User: The target is a DUF2383 domain-containing protein from an unclassified Microbacterium.

Target sequence: MNAQPERDPAKQLVTAKMLVAMFEAQLTEYADMSDHDRENTERGQDLTQRLPGLHQGHTHWTQRVKDLEHHITHTTSDTA

Starting nanobody, numbered sequentially along the chain: QVQLVESGGGVVQPGRSLRLSCAASGSVSSIIRSGWYRQAPGKQRELVASITGVVGTTNYADSVKGRFTISRDNSKNTMYLQMNSLKPEDTAVYYCYADQIVIDSSGRPKAYDYWGQGTQVTVSS

Backbone model:
């Protein structure tokens, strides 16, 4: 058995936050580019083409972070 | 369509503290990063601090590290800059800003930058 899906909500939250950070890094890179560089560099053109997917991934994993934070807050109240 | 309103500026003595606030309204759910710039008389505008929208990754100018702290209260859509140990060289107009990326109704991405009106911070004896 080499790997299993992570089941610990706290570790899932760390992973979800890392994914959000990855998407945010690329979105902020795009935001820092001029319109000229977005259109005229290989990196700018690549980010422009990928931006809808980056935005969707950011939205998805942002919601996952919120859901995990909510579950963690509400699952610890009765067991302490 | 995001509006940003700064508050909290003023005149203080060296070594004192101020907290700036930046309240955001409008279509705030797509803000990916926000922060503070400042511009002193005769100088170029410089980044002071930034914070990303969800993870809260922060970045600070070297000149303010250890003295300034950026934070966010998402329930109020308000960002803060806590400025401690203020020095005369911190004197400037401070502007909040936000970067927003949205997908429009035709499926195309749009990037917007928003700026507040600025709030004066003066550190003098």
């Amino acid at each position: 058995m080499n790997a299993q899906p992570e089941r610990d909500p706290a570790k899932q939250l760390v992973t979800a936050k890392m994914l959000v950070a990855m998407f945010e890094a690329q979105l902020t890179e795009y935001a820092d580019m001029s319109d000229h560089d977005r259109e005229n560099t290989e990196r700018g053109q690549d980010l422009t083409q990928r931006l809808p997917g980056l935005h969707q991934g950011h939205t998805h994993w942002t919601q996952r972070v919120k859901d995990l934070e909510h579950h963690i807050t509400h699952t610890t109240s009765d067991t302490a | 369509q995001v509006q940003l309103v700064e508050s909290g500026g003023g005149v203080v003595q060296p070594g004192r503290s101020l907290r700036l606030s930046c309240a955001a309204s409008g279509s705030v759910s797509s803000i990916i990063r926000s922060g503070w710039y400042r511009q002193a008389p005769g100088k170029q505008r410089e980044l002071v601090a930034s914070i990303t929208g969800v993870v809260g990754t922060t970045n600070y100018a070297d000149s303010v590290k250890g003295r300034f702290t950026i934070s966010r209260d998402n329930s109020k859509n308000t960002m803060y800059l806590q400025m401690n140990s203020l020095k005369p060289e911190d004197t400037a107009v401070y502007y909040c800003y936000a970067d927003q990326i949205v997908i429009d109704s035709s499926g195309r991405p749009k990037a917007y930058d928003y700026w507040g009106q600025g709030t004066q911070v003066t550190v003098s004896s």

Advisor: All structures and outcomes here are model predictions, and none has been checked by experiment.

User: The first round changes the binder's Thr52 to Ile and Gly53 to Ser, both in CDR2. What happens?

Advisor: The variant ranks lower than the starting design, which remains the baseline. Thr52 hydrogen-bonds to the target's Glu24, while Gly53 only grazes it. Ile has no hydroxyl to offer that carboxylate, a plausible cost, but the model cannot place this variant reliably and neither change is tested alone.

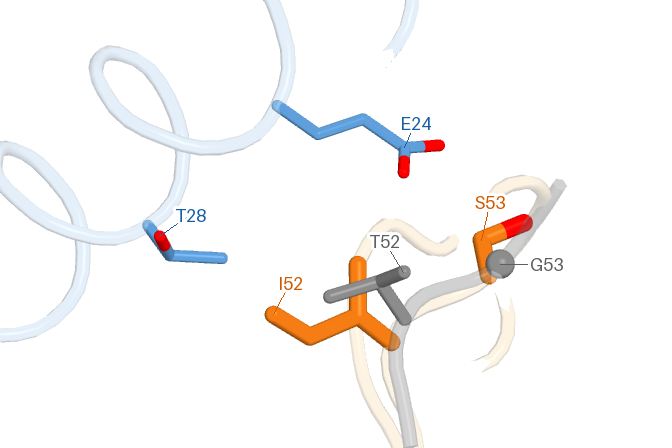
Thr52 to Ile and Gly53 to Ser near the target's Glu24 and Thr28, with old side chains gray, new ones orange and target residues blue. In every panel, a dashed line is a polar contact in that particular model; the text follows the consensus of the predictions, so the two can differ.

User: What about Arg33 to Gly, Val54 to Pro and Ala111 to Ser?

Advisor: Together they are predicted to be deleterious. In the baseline, Arg33 lies against the target's Thr28 and forms a salt bridge with its Asp32. Val54 touches the target's Val20, Thr62 and Val65 and hydrogen-bonds through its backbone to Glu24, while Ala111 rests on the target's Tyr30. Gly removes the charge and Pro lacks a backbone NH, so either could matter, but the variant's docking is too uncertain to say.

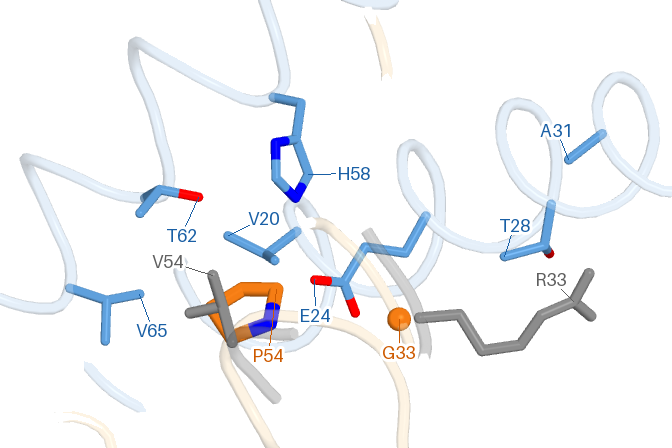
Val54 to Pro and Arg33 to Gly, overlaid on the earlier pose near the target's Val20, Glu24 and Thr28.

User: And Ile32 to Gln, in CDR1?

Advisor: By the model, this variant is far less likely to bind. Ile32 sits against the target's Leu27 and Thr28, and with Gln no dependable pose emerges. A polar amide probably suits this largely nonpolar patch poorly.

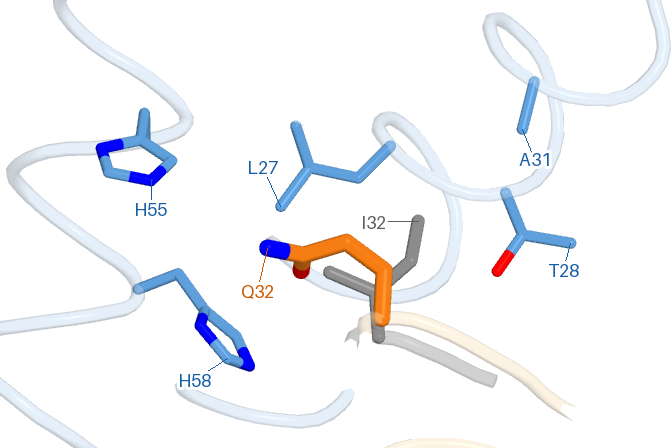
Ile32 to Gln beside the target's Leu27 and Thr28.

User: How do Arg33 to Pro, Ile101 to Thr and Ile103 to Leu fare?

Advisor: They rank far lower, and the docking is again uncertain. In CDR3, Ile101 normally contacts the target's Leu27, Leu51 and His55, with a backbone hydrogen bond to His55, and Ile103 covers Pro52 and His55. Thr makes position 101 smaller and more polar, and Pro33 cannot form the salt bridge. Their effects cannot be separated.

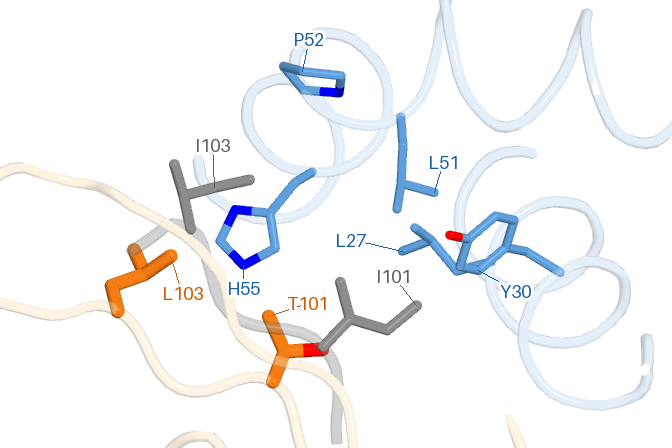
Ile101 to Thr and Ile103 to Leu, overlaid on the earlier pose near the target's Leu27, Leu51, Pro52 and His55.

User: What does Ile103 to Asp do?

Advisor: It ranks higher and becomes the baseline. Where Ile lay against the target's Pro52 and His55, Asp hydrogen-bonds to His55. The binder's Pro109 also reaches that histidine, although Ile101 loses the target's Leu51. A carboxylate is a natural partner for a histidine side chain, which may explain the gain.

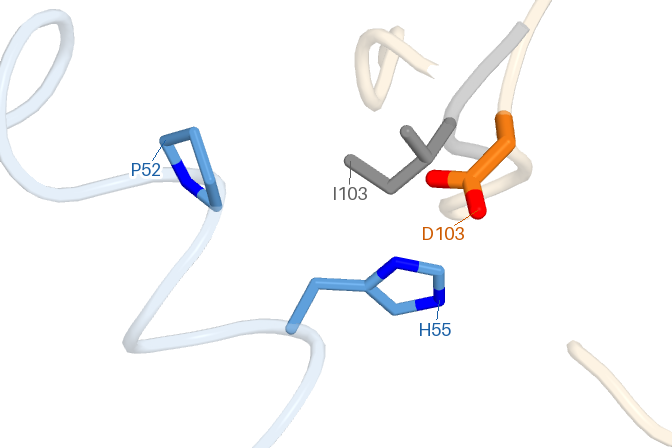
Ile103 to Asp beside the target's Pro52 and His55.

User: Next come Val55 to Thr and Ala111 to Arg.

Advisor: The pair is predicted to be deleterious. Thr55 keeps Val's contacts with the target's Val20 and Ala21 and adds hydrogen bonds to Glu24, but loses Lys17. Arg111 trades the target's Tyr30 for Ala31 and brings a positive charge near its Arg38. That repulsion may outweigh the new bonds, though neither change is isolated.

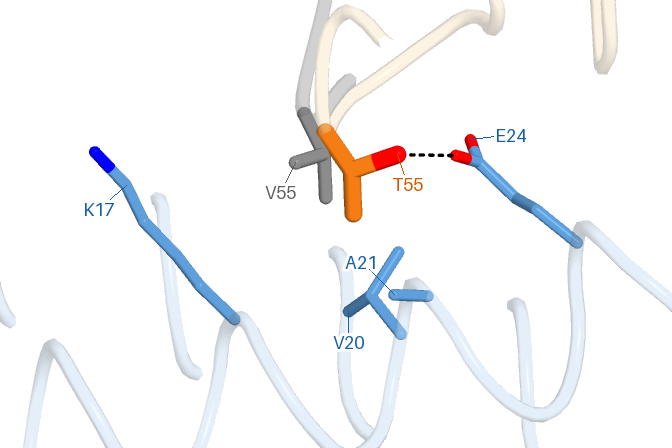
Val55 to Thr among the target's Lys17, Val20, Ala21 and Glu24.

User: What about Asp99 to Gly, in CDR3?

Advisor: It ranks lower. Asp99 touches the target's Ala31 but also sits near the like charge of its Asp32. Gly relieves that repulsion while giving up steady contact altogether. The lost packing, or a floppier loop, presumably costs more than the relief is worth.

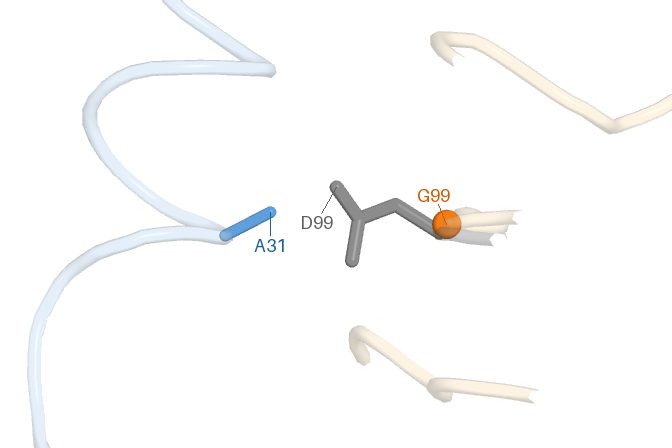
Asp99 to Gly next to the target's Ala31.

User: And Gly53 to Asn with Val54 to Ile?

Advisor: This variant is more likely to bind, by the model, and is the new baseline. Asn53 only brushes the target's Glu24, as Gly did, and Ile54 retains the Val20 and Thr62 contacts and the backbone bond to Glu24. The difference appears in their binder neighbors: Thr52 and Val55 now press against Glu24, and Val55 adds a backbone hydrogen bond. The two changes together seem to settle CDR2 around that glutamate.

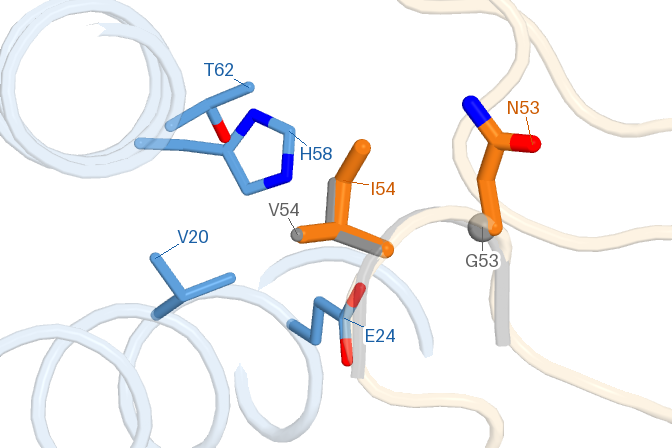
Val54 to Ile and Gly53 to Asn near the target's Val20, Glu24 and Thr62.

User: How does Pro109 to Leu do, in CDR3?

Advisor: It ranks lower. Leu meets the same target residues as Pro: Leu51, Pro52 and His55. However, the binder's Arg108 loses its hydrogen bond to the backbone of the target's Thr48 and its contact with Pro52, and Val55 loses its backbone bond to Glu24. Proline's rigid ring may help position Arg108 in this baseline.

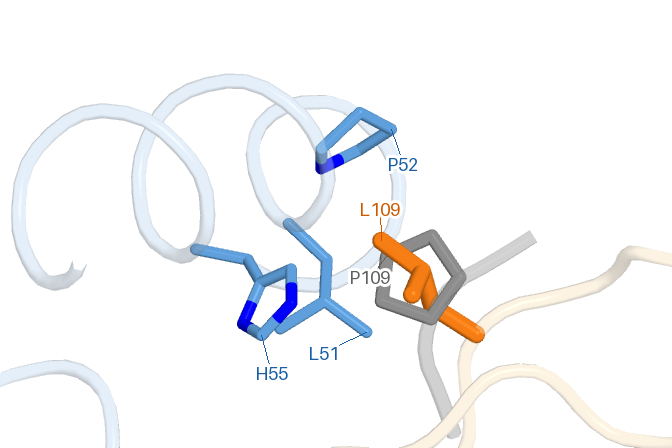
Pro109 to Leu against the target's Leu51, Pro52 and His55.

User: Suppose Pro109 to Leu comes with Ile32 to Val and Val55 to Phe.

Advisor: That combination is predicted to be strongly deleterious. Val32 and Leu109 keep their predecessors' partners. Phe55 shifts from the target's Val20 toward Lys17, retaining Ala21 and the backbone bond to Glu24. Arg108 again lets go of the target, while the binder's Asn53, Ile101 and Ala111 gain contacts. These shifts do not account for so large a drop.

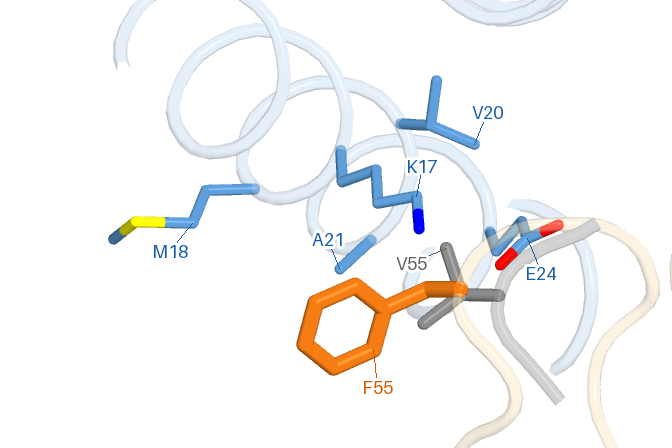
Val55 to Phe near the target's Lys17, Val20, Ala21 and Glu24.

User: And Ile32 to Val alone?

Advisor: It ranks far lower too. One carbon shorter than Ile, Val only skims the target's Glu24, Leu27, Thr28 and His58, and the binder's Arg108 contacts vanish. This baseline apparently needs Ile's reach. The change could explain much of the previous round's drop, so that round says little about Phe55.

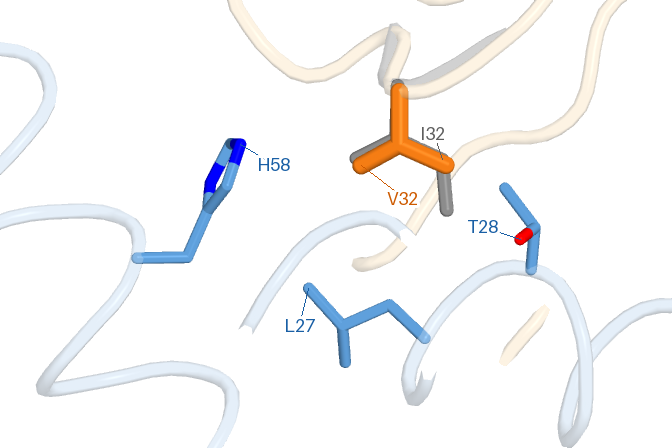
Ile32 to Val facing the target's Leu27, Thr28 and His58.

User: What happens with Ser29 to Asp, Val55 to Phe and Asp113 to Lys?

Advisor: The set is predicted to be beneficial, and all three enter the baseline. In CDR1, Ser29 had no lasting contact, whereas Asp forms a salt bridge with the target's Lys66. Phe55 lies against the target's Lys17 and Ala21, where a ring can cover lysine's nonpolar stem. Position 113 makes no steady contact either way. The binder's Ile32 gains His58, Ile54 gains Val65 and Asn53 bonds through its backbone to Glu24, although Arg108 disengages. No single change can take the credit.

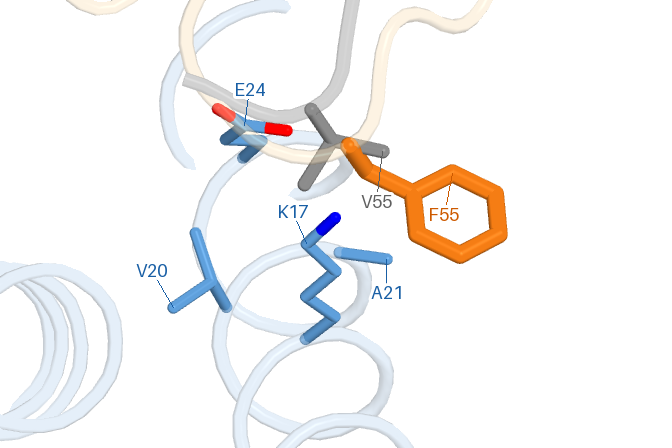
Val55 to Phe beside the target's Lys17, Val20, Ala21 and Glu24.

User: Now Asn53 to Glu, Pro109 to Leu and Tyr112 to Ala?

Advisor: The predicted effect is neutral, and the baseline stays. Glu53 preserves the backbone bond to the target's Glu24, Leu109 keeps Pro's partners, and position 112 has no stable contact before or after. The binder's Asp29 loses its salt bridge and Ile32 loses His58, without an evident net penalty. Leu109 may be tolerated now because Arg108 has no contacts left to lose, or the other changes may compensate.

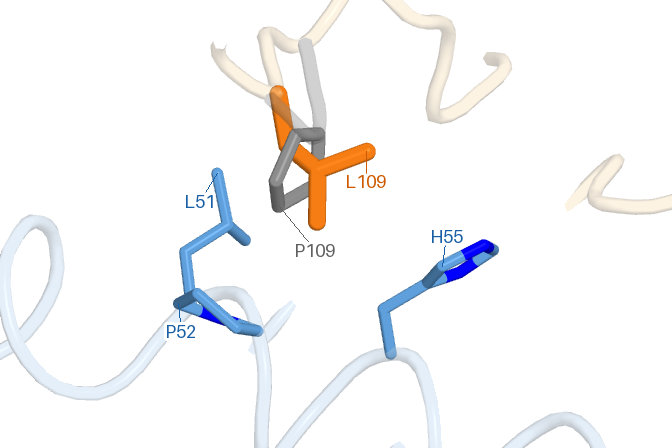
Pro109 to Leu near the target's Leu51, Pro52 and His55.

User: What about Val28 to Ser with Ile32 to Val, both in CDR1?

Advisor: They rank about level with the baseline and are not kept. Binder position 28 has no steady contact with either side chain, and this time Val32 holds the target's Leu27, Thr28 and His58 as Ile does. Val's earlier penalty therefore depends on context: Ser28 or the changes adopted since may let the loop sit closer.

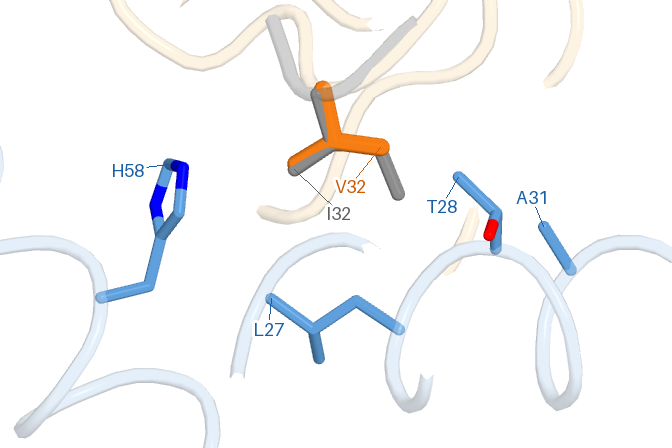
Ile32 to Val beside the target's Leu27, Thr28 and His58.

User: And Ile101 to Val with Pro109 to Gly?

Advisor: The model makes this variant much less likely to bind. Val101 keeps the target's Leu27 but exchanges His55 for Tyr30 and Leu51. Gly109 gives up the packing on Leu51, Pro52 and His55 and instead makes a backbone hydrogen bond to Tyr30. Both positions thus leave His55, suggesting that the smaller side chains let CDR3 slip into a poorer arrangement.

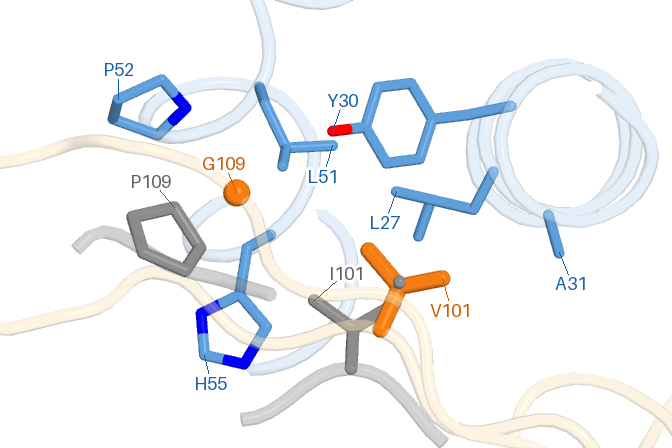
Ile101 to Val and Pro109 to Gly near the target's Leu27, Tyr30, Leu51 and His55.

User: How about Ile31 to Leu, Ile32 to Leu and Thr52 to Ser?

Advisor: These rank far lower. Leu31 loses a faint contact with the target's His58, and Leu32 swaps His58 for Glu24 while keeping Leu27 and Thr28. Ser52 only grazes Glu24, where Thr both packed and hydrogen-bonded. The Asp29 salt bridge, the Asn53 backbone bond and Ile54's contact with the target's Val65 also go. The replacements are chemically similar, so shape probably matters, though it is unclear at which position.

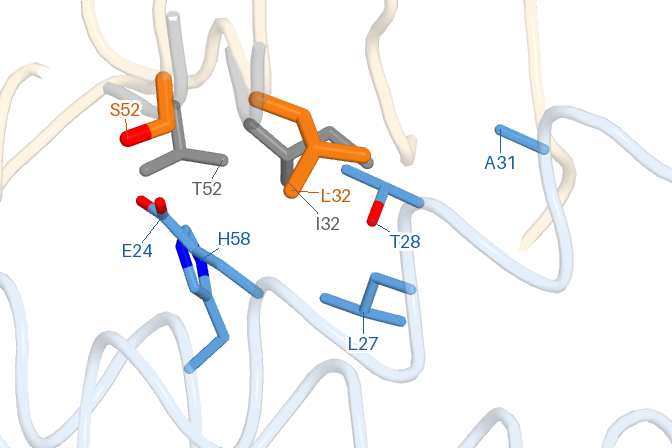
Ile32 to Leu and Thr52 to Ser near the target's Glu24, Leu27, Thr28 and His58.

User: And Ile32 to Met?

Advisor: It is predicted to be deleterious. Met still touches the target's Leu27 and Thr28 but misses His58. Being hydrophobic seems insufficient here: a flexible, unbranched chain may fill the site less snugly than Ile.

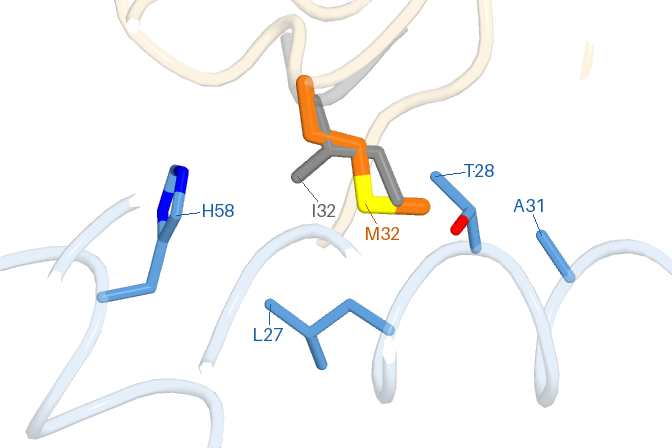
Ile32 to Met near the target's Leu27, Thr28 and His58.

User: What about Asn53 to Gly, Phe55 to Val and Asp103 to Ile?

Advisor: Restoring these starting residues ranks lower. Gly53 keeps the backbone bond to the target's Glu24, but Val55 loses its own while regaining Val20. Ile103 lies on the target's Leu51, Pro52 and His55, whereas Asp only brushes His55 in this baseline. The binder's Ile101 gains contacts, but Pro109 leaves Pro52 and His55, and Ile32 leaves His58. The result agrees with the earlier gain from Asp103 without isolating it.

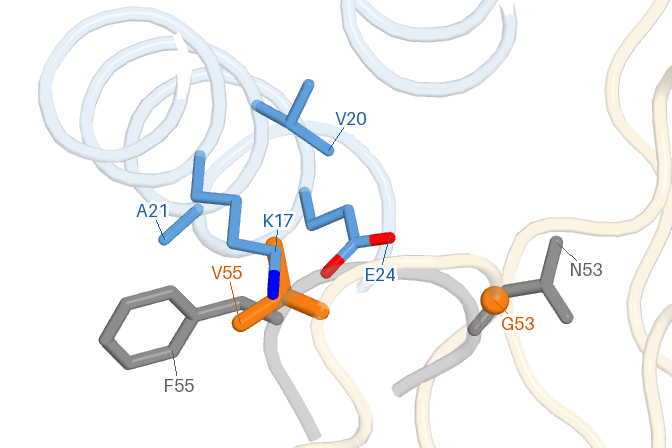
Phe55 to Val and Asn53 to Gly near the target's Lys17, Val20, Ala21 and Glu24.

User: And Asp29 to Gln with Pro109 to Asp?

Advisor: The pair is predicted to be neutral, so the baseline stands. Gln29 gives up the salt bridge with the target's Lys66. Asp109 loses Pro52 but still touches Leu51 and His55 and now hydrogen-bonds to His55, as does the binder's Ser30. Gains and losses may cancel, or the salt bridge may contribute little.

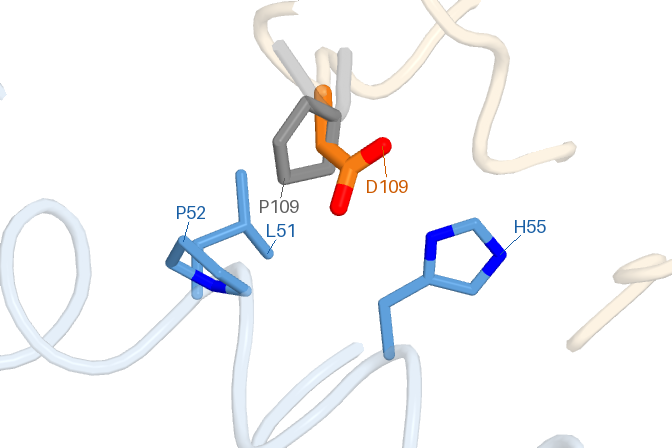
Pro109 to Asp beside the target's Leu51, Pro52 and His55.

User: Which design is best overall, and what does this target want from a binder?

Advisor: The best carries Ser29 to Asp, Gly53 to Asn, Val54 to Ile, Val55 to Phe, Ile103 to Asp and Asp113 to Lys. It ranks far higher than the start, and its interface is predicted with confidence.

Final sequence: QVQLVESGGGVVQPGRSLRLSCAASGSVDSIIRSGWYRQAPGKQRELVASITNIFGTTNYADSVKGRFTISRDNSKNTMYLQMNSLKPEDTAVYYCYADQIVDDSSGRPKAYKYWGQGTQVTVSS

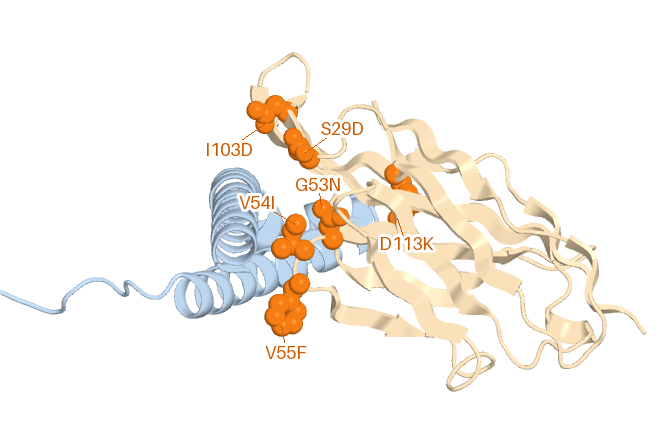
The final complex, with the target pale blue, the binder pale orange and side chains that differ from the start as orange spheres.

The predictions favor a binder that combines close nonpolar packing on the target's helices with hydrogen bonds to its Glu24. In CDR2, that means Thr52 and the backbone of positions 53 to 55 surrounding the glutamate, with Ile54 on the target's Val20, Thr62 and Val65, and Phe55 on Lys17 and Ala21.

In CDR1, they favor Ile32 against the target's Leu27, Thr28 and His58. Gln and Met rank lower there, and Val is tolerated only in one context. Arg33 pairs with the target's Asp32 and is worth keeping, though it is never changed alone. Asp29 complements the target's Lys66 but appears dispensable.

In CDR3, they favor Ile101 and Pro109 around the target's Leu27, Leu51 and His55, Asp over Ile at position 103, and Asp over Gly at position 99. Position 109 can accept Leu or Asp in some combinations. Shrinking positions 101 and 109 together is best avoided, as, more tentatively, are replacing Thr52 and putting a positive charge at position 111, near the target's Arg38.